User: The target is the ATP synthase epsilon chain from Micrococcales: MAQLEVDLVDTDGTIWSGEARQVSAPASDGEIGILAGHTPVLSVLRHGEVRVIEAGGAVHRWSVEGGFLSVDGDQVTVVVDAAEAVAAGTSGR

The starting nanobody is: QVQLQESGGGLVQPGGSLRLSCAASGFTFSDDDLSWVRQAPGEGREWVSYIHARSGIIYYARSVKGRFTIARDNVKNTLYLLMDSLKSDDTAVYYCARLARDAREGRAFLHWGQGTQVTVSS

In silico complex, binder last:
Amino acid sequence: MAQLEVDLVDTDGTIWSGEARQVSAPASDGEIGILAGHTPVLSVLRHGEVRVIEAGGAVHRWSVEGGFLSVDGDQVTVVVDAAEAVAAGTSGR
Amino acid sequence: QVQLQESGGGLVQPGGSLRLSCAASGFTFSDDDLSWVRQAPGEGREWVSYIHARSGIIYYARSVKGRFTIARDNVKNTLYLLMDSLKSDDTAVYYCARLARDAREGRAFLHWGQGTQVTVSS
Repeated sequence: MAQLEVDLVDTDGTIWSGEARQVSAPASDGEIGILAGHTPVLSVLRHGEVRVIEAGGAVHRWSVEGGFLSVDGDQVTVVVDAAEAVAAGTSGR
Repeated sequence: QVQLQESGGGLVQPGGSLRLSCAASGFTFSDDDLSWVRQAPGEGREWVSYIHARSGIIYYARSVKGRFTIARDNVKNTLYLLMDSLKSDDTAVYYCARLARDAREGRAFLHWGQGTQVTVSS
């Protein structure tokens, strides 16, 4: 089963690493979604939310400040100036 | 022992140029993503530029795009940052950073140099 290898890093180090089905990110011209087999790309990120969806369905979310997302050979690297985890169980909806 | 040693910083007037170097040892230089990060006085760290190892794709922060150039020399194991049209806002300690991926552990980690001071003032 095709998977992405994801690294989310900030200037302090690695925030999250793992395998994923999908990554979405707040690109400067709209949300970008990445699945396995995606062509190489670099997208500059604006303030917004990065989401990582694991193969088992678990969703991880971070509010991020600036940076970029790059993809090559199913490796997704998200490099941000700052990231703050968004709590999943406390949201009203 | 991974070592990253920055050099080339100094005092320069606005509009001037500098070339920073980062000499690397203790790892296979061409296999890892390399970057420059800066920290201005009283501020957090900011990604300045990043070069992807395999694809060669390059990122520049909006504040430096068009003025700074990242380059890697895999023969000399040296990363460069060529800085033109320097502004007072560019005053910071500049760090070379390596993002390494350990195939055995399947995750990435950062290794940092000690930094080199760049001061832009008249």

Where do they meet?

Reply: Mostly on the target's strands. Numbering each chain sequentially, the binder's CDR2 covers target Val41, Leu42, Phe68, Asp72 and Val79, while CDR3 meets target Asp7, Thr14, Gln75 and Thr77. The framework rests against target loop residues Thr11 and Asp81. All structures and effects on binding here are a model's predictions, plausible but unmeasured.

User: What does p.Phe109Glu do to the binder?

Reply: Phe109, in CDR3, only grazes target Thr14. The mutant scores below the starting design, which stays the baseline for further swaps. The mutant has no reliable pose, and so faint a contact doesn't explain the loss.

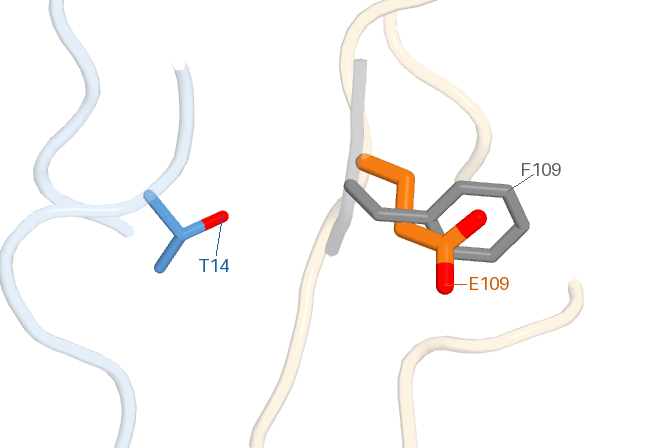
The p.Phe109Glu swap near target Thr14, with the old side chain gray, the new one orange and target residues blue. Throughout, dashed lines are the polar contacts of just the one model drawn; a bond that most other predictions lack is treated as absent in the text.

User: And p.Ser55Arg with p.Leu99Trp?

Reply: Ser55 in CDR2 brushes target Asp72, and Leu99 in CDR3 brushes target Val9 and Thr77. The predicted effect is negative. The binder can't be placed with confidence, perhaps because one or both larger side chains crowd the interface.

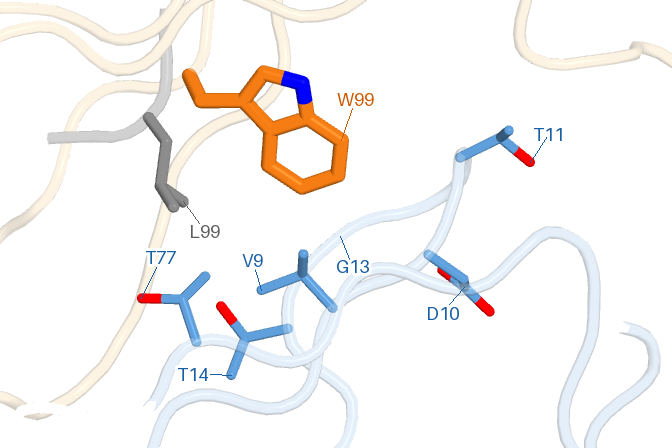
The p.Leu99Trp swap near target Val9, Thr14 and Thr77.

User: What about p.Ile57Thr with p.Ile58Ala?

Reply: In CDR2, Ile57 lies against target Val41 and Leu42, while Ile58 just reaches that leucine. Predicted affinity is lower. No dependable pose emerges, possibly because less hydrophobic surface is left to cover this patch.

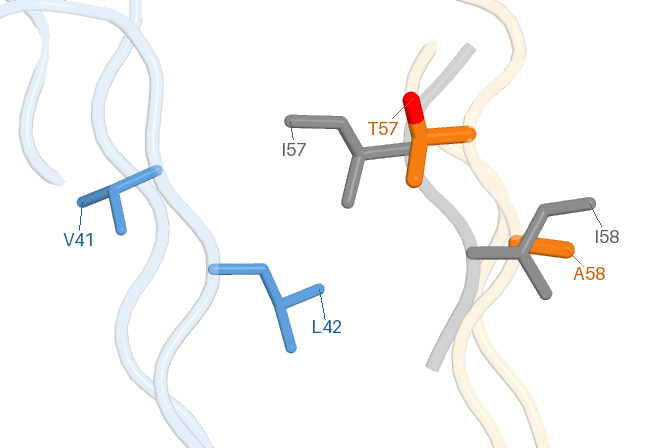
The p.Ile57Thr and p.Ile58Ala swaps, laid onto the earlier pose beside target Val41 and Leu42.

User: How about p.Tyr50Trp with p.Arg101His?

Reply: Tyr50 in CDR2 rests on target Phe68 and Val79. Arg101 in CDR3 forms a salt bridge with target Asp7, touches Gln75 and hydrogen-bonds to Thr77. The pair is predicted to be tolerated, scoring about level, and the baseline stays. Trp50 adds target Thr77, while His101 hydrogen-bonds to target Glu5 instead, so new contacts may offset the lost bridge.

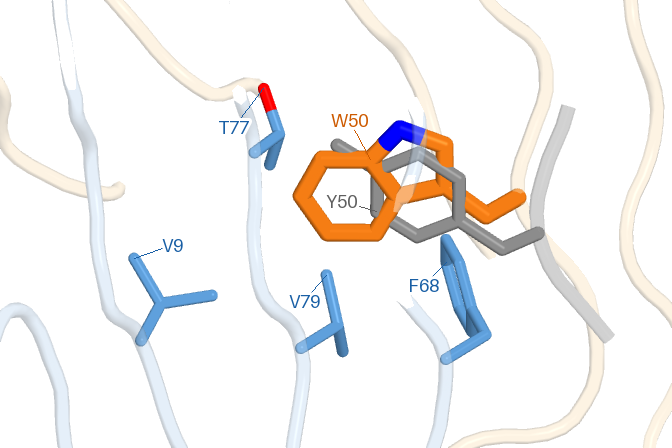
The p.Tyr50Trp swap among target Val9, Phe68, Thr77 and Val79.

User: And p.Tyr50Met?

Reply: This replaces the same ring over target Phe68 and Val79. It is predicted to strengthen binding and becomes the baseline. The pose shifts, with Met50 against target Leu42 and Phe68. Binder Asp33 gains a hydrogen bond to target Ser70, binder His52 one to target Val71's backbone, and binder Arg54 a salt bridge with target Asp72, although binder Trp47 loses some contacts. A flexible side chain may let the loops settle differently.

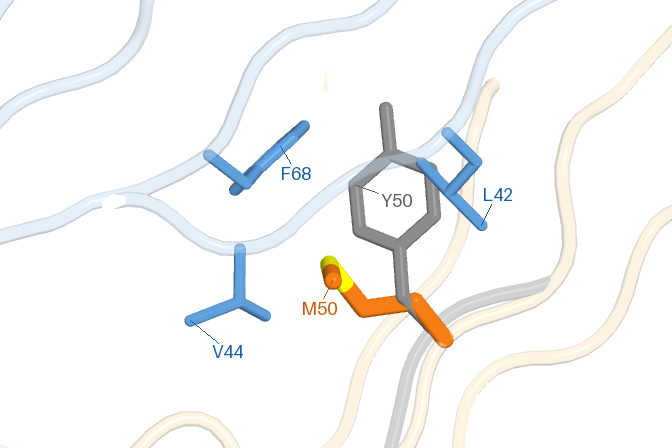
The p.Tyr50Met swap near target Leu42, Val44 and Phe68, with the old binder laid onto the new pose.

User: What happens with p.Arg101Pro and p.Arg107Tyr?

Reply: Arg101 bonds with target Asp7, Gln75 and Thr77, and binder Arg107, also in CDR3, touches target Ser17. This mutant scores far below the baseline. Its pose is uncertain. Proline can't replace arginine's bonds and may distort the loop, but either swap could contribute.

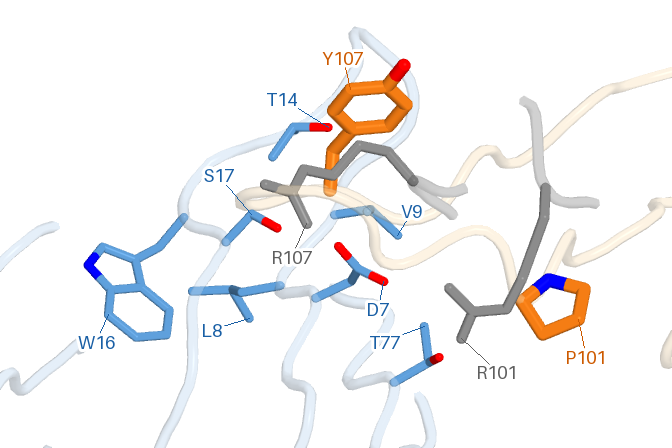
The p.Arg101Pro and p.Arg107Tyr swaps, laid onto the earlier pose near target Asp7, Ser17 and Thr77.

User: And p.His52Ser?

Reply: His52 in CDR2 touches target Leu42 and Asp72 and hydrogen-bonds to target Ser70 and Val71's backbone. The swap is predicted to weaken binding. Ser52 only skims target Leu42, probably being too short to fill the space, and some CDR3 contacts go too.

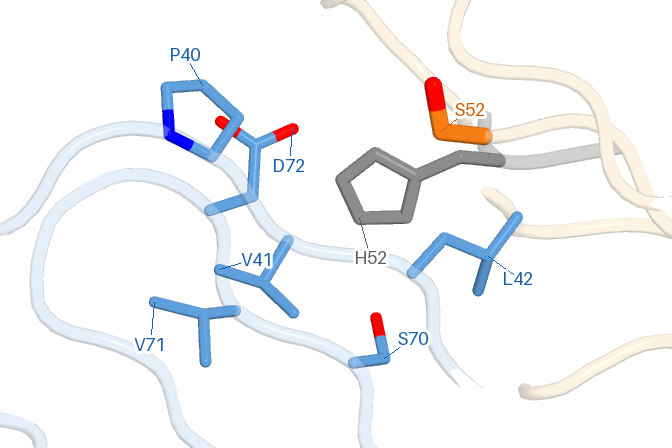
The p.His52Ser swap near target Leu42, Ser70, Val71 and Asp72.

User: What of p.Met50Tyr with p.Ala103Arg?

Reply: Met50 sits on target Leu42 and Phe68, while Ala103 in CDR3 has no lasting contact. The predicted effect is negative. Tyr50 returns to target Phe68 and Val79, and binder Arg103 finds no steady partner. Binder Asp33 and His52 lose their hydrogen bonds, which may account for the drop.

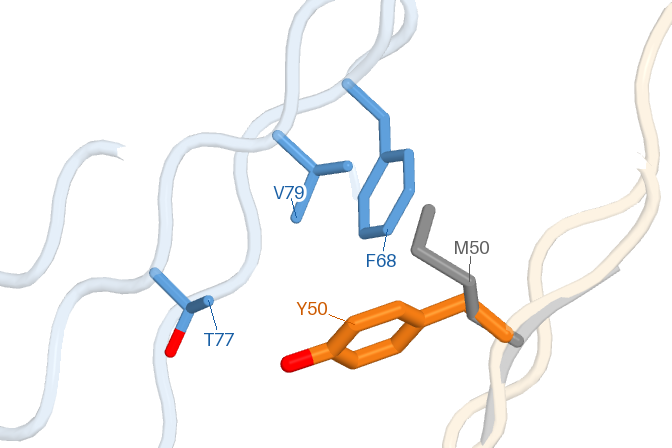
The p.Met50Tyr swap near target Phe68, Thr77 and Val79, with the old binder laid onto the new pose.

User: And p.Ile57Leu with p.Tyr59Glu?

Reply: Ile57 now touches target Pro40 and Leu42, and Tyr59, also in CDR2, touches target Leu42 and Val44. Predicted affinity is higher, and both swaps join the baseline. Leu57 adds target Val41, while Glu59 keeps only target Leu42. In the framework, Arg45 gains a salt bridge and backbone hydrogen bond with target Asp81, and Trp47 reaches target Val80, suggesting that the binder seats better overall.

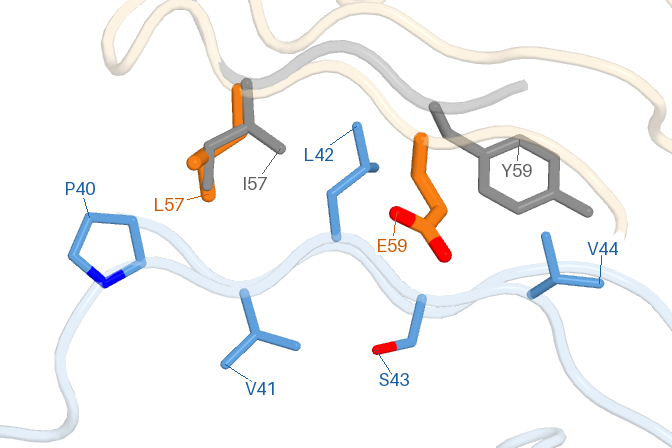
The p.Ile57Leu and p.Tyr59Glu swaps along target Pro40 to Val44.

User: How does p.His52Asn with p.Glu59Tyr fare?

Reply: His52 hydrogen-bonds to target Ser70 and touches Asp72, and Glu59 leans on target Leu42. The pair is predicted to be very damaging. Asn52 hardly reaches the target, and Tyr59 regains target Val44. Lost framework contacts with target Val80 and Asp81 probably add to the cost.

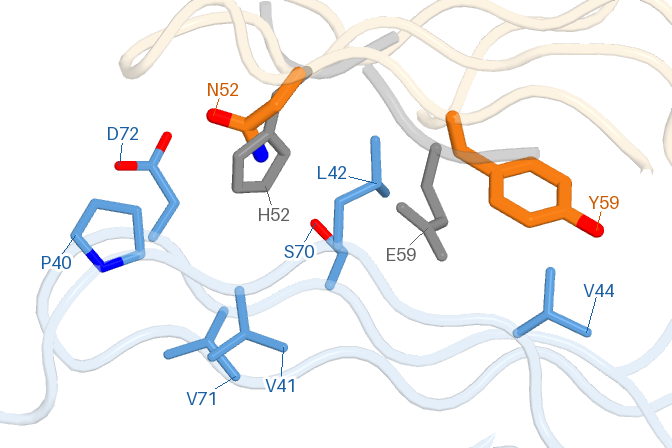
The p.His52Asn and p.Glu59Tyr swaps near target Leu42, Val44, Ser70 and Asp72.

User: And p.Leu99Ser with p.Arg101Ser?

Reply: Leu99 covers target Thr77 and Val79, while Arg101 holds target Asp7, Gln75 and Thr77. Predicted affinity is far lower. No trustworthy pose results, and two small serines presumably can't supply the lost hydrophobic contact and charge pairing.

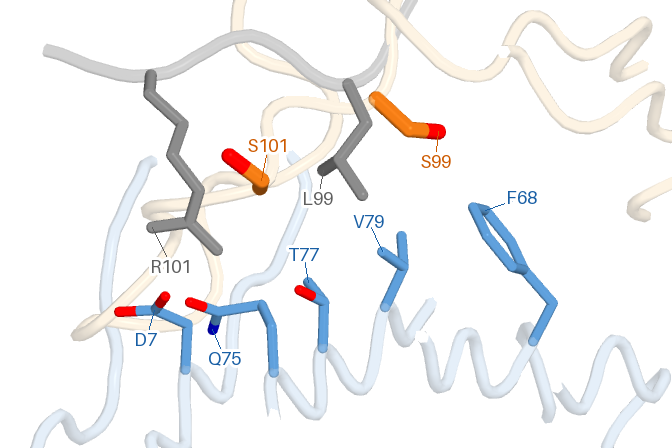
The p.Leu99Ser and p.Arg101Ser swaps, laid onto the earlier pose near target Asp7, Gln75, Thr77 and Val79.

User: What about p.Leu57Glu?

Reply: Leu57 lies across target Pro40, Val41 and Leu42. The mutant scores below the baseline. Glu57 merely grazes them, likely because a charge suits this hydrophobic patch poorly. A new salt bridge from binder Arg62 to target Asp29 doesn't compensate.

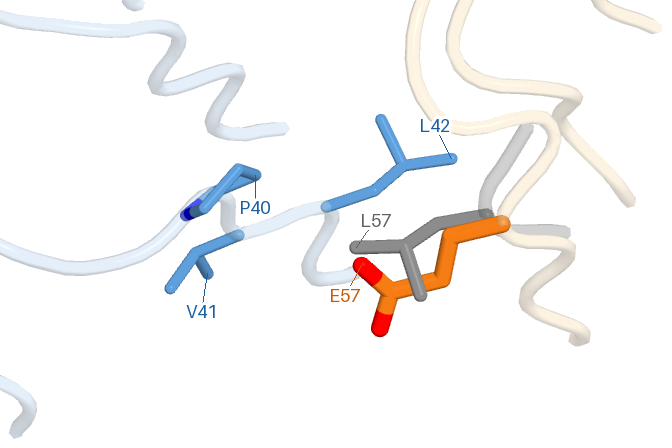
The p.Leu57Glu swap beside target Pro40, Val41 and Leu42.

User: And p.Glu59Phe with p.Phe109Ile?

Reply: Glu59 contacts target Leu42, and Phe109 now brushes target Val9. The predicted effect is strongly negative. Phe59 adds target Val44 and Phe68, while Ile109 has no stable contact. Binder Trp47 stops resting on target Val80 and Asp81, so the local gain may come at the framework's expense.

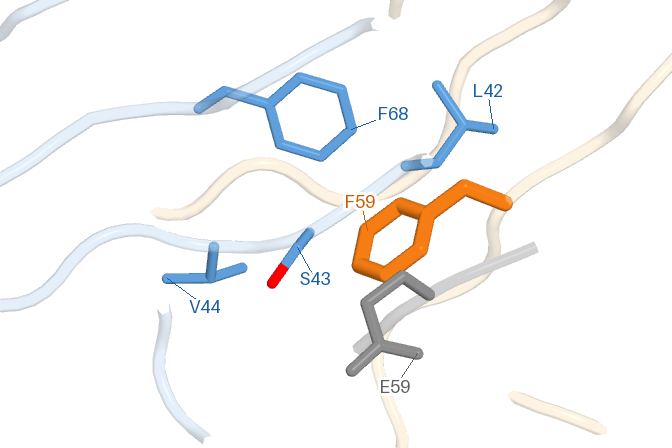
The p.Glu59Phe swap near target Leu42, Val44 and Phe68.

User: What does p.Asp33Ala with p.Glu59Tyr do?

Reply: Asp33 in CDR1 hydrogen-bonds to target Ser70, and Glu59 touches target Leu42. Predicted affinity is lower. Ala33 can't make that bond, and Tyr59 moves onto target Val44. Framework contacts with target Val80 and Asp81 slip again, a plausible contributor.

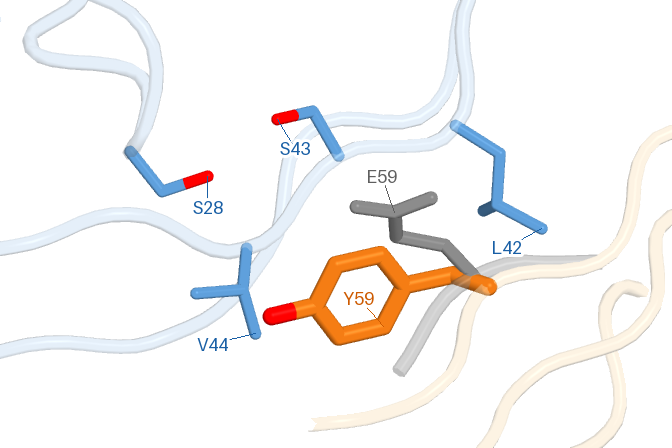
The p.Glu59Tyr swap near target Ser28, Leu42, Ser43 and Val44.

User: How about p.Ser55Tyr with p.Glu59Trp?

Reply: Ser55 rests on target Pro40, and Glu59 on target Leu42. Together the swaps are predicted to weaken binding greatly. The pose is unresolved, and either ring could be too bulky.

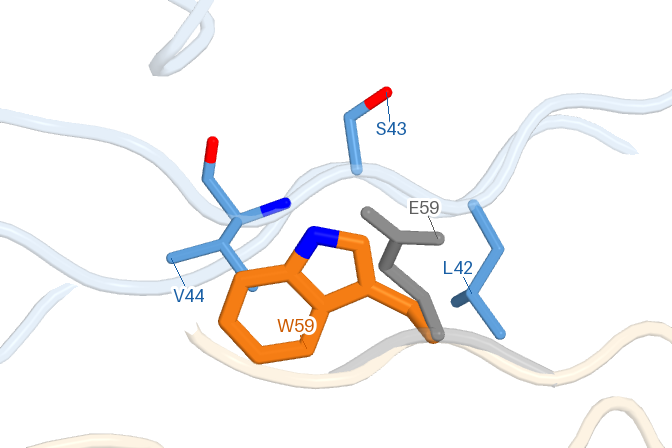
The p.Glu59Trp swap, laid onto the earlier pose beside target Leu42, Ser43 and Val44.

User: What about p.Glu59Tyr alone?

Reply: Glu59 again starts on target Leu42. The swap is predicted to be damaging. Tyr59 adds target Val44, but binder Arg45 loses its bonds to target Asp81, and binder Trp47 leaves target Val80. This isolates position 59 and suggests that a ring here unseats the framework.

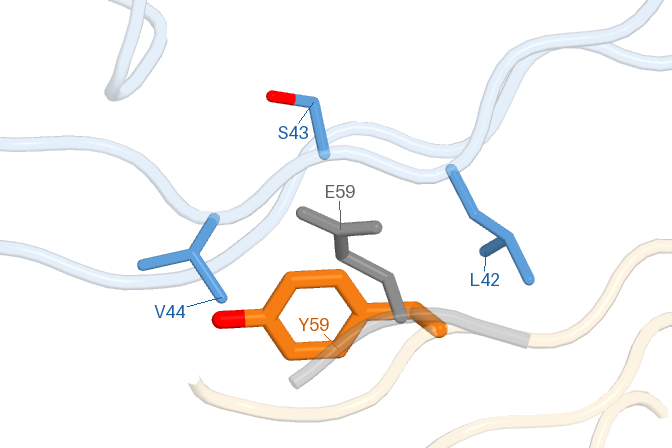
The p.Glu59Tyr swap beside target Leu42, Ser43 and Val44.

User: And p.Ser55Thr with p.Ala108Leu?

Reply: Ser55 touches target Pro40. Ala108 in CDR3 touches target Asp7, and its backbone hydrogen-bonds to target Thr14. The pair is predicted to be advantageous and becomes the baseline. Thr55 adds target Asp72, while Leu108 adds target Val9 and a backbone-to-backbone hydrogen bond with Thr14. These gains may outweigh the lost hydrogen bonds to target Ser70, though neither swap can be credited alone.

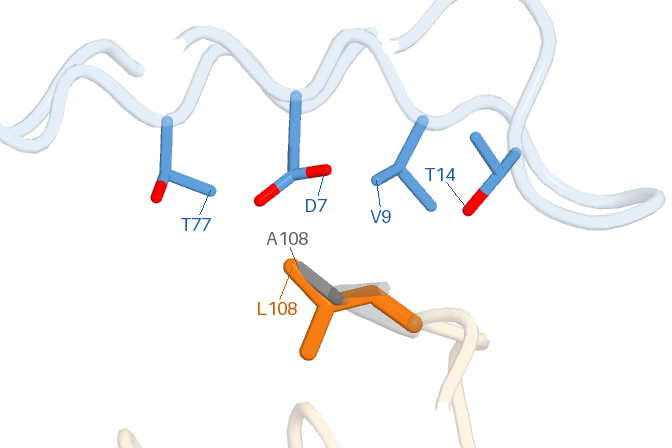
The p.Ala108Leu swap near target Asp7, Val9, Thr14 and Thr77.

User: What about p.Met50Tyr with p.Arg107Thr?

Reply: Met50 now contacts target Leu42, Val44 and Phe68, and binder Arg107 contacts target Thr14. This mutant scores above the baseline and replaces it. Tyr50 spans target Leu42, Phe68, Ser70 and Val79, while Thr107 has no steady partner. At target Asp81, binder Arg45 gives way to binder Glu46, which shares the aspartate's negative charge, so the contacts don't clearly explain the gain. Tyrosine's value here seems to depend on the surrounding swaps.

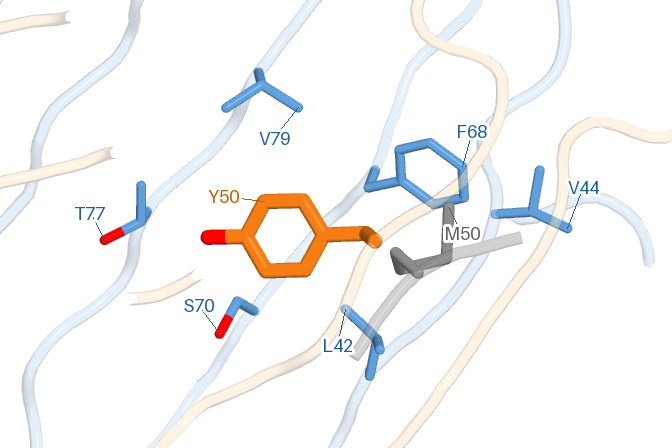
The p.Met50Tyr swap among target Leu42, Phe68, Ser70 and Val79.

User: Which design is best overall?

Reply: That one, which scores far above the start and has a confidently predicted interface: QVQLQESGGGLVQPGGSLRLSCAASGFTFSDDDLSWVRQAPGEGREWVSYIHARTGLIEYARSVKGRFTIARDNVKNTLYLLMDSLKSDDTAVYYCARLARDAREGTLFLHWGQGTQVTVSS

It carries p.Ser55Thr, p.Ile57Leu, p.Tyr59Glu, p.Arg107Thr and p.Ala108Leu, with position 50 back to tyrosine.

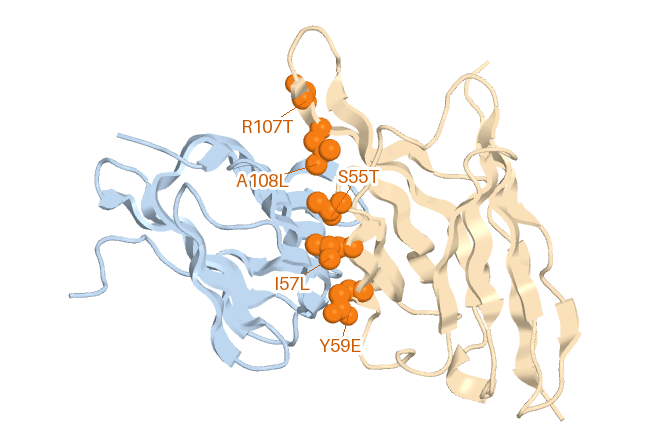
The whole final complex, with the target pale blue, the binder pale orange and side chains that differ from the start as orange spheres.

User: So what does this target want from a binder?

Reply: The predictions favor hydrophobic cover from CDR2: leucine at 57 over target Val41 and Leu42, and tyrosine or methionine at 50, depending on context, over target Phe68. They prefer histidine at 52, which meets target Asp72 alongside binder Arg54, and glutamate at 59, which seems to keep framework Trp47 seated on target Val80 and Asp81. In CDR3 they favor Arg101 paired with target Asp7, and binder Leu108 when accompanied by CDR2's Thr55.

They disfavor aromatic rings at 59, glutamate at 57 and serine at 52. Mutants that replace binder Leu99 or Phe109 also score below their baselines, so the predictions favor leaving both alone.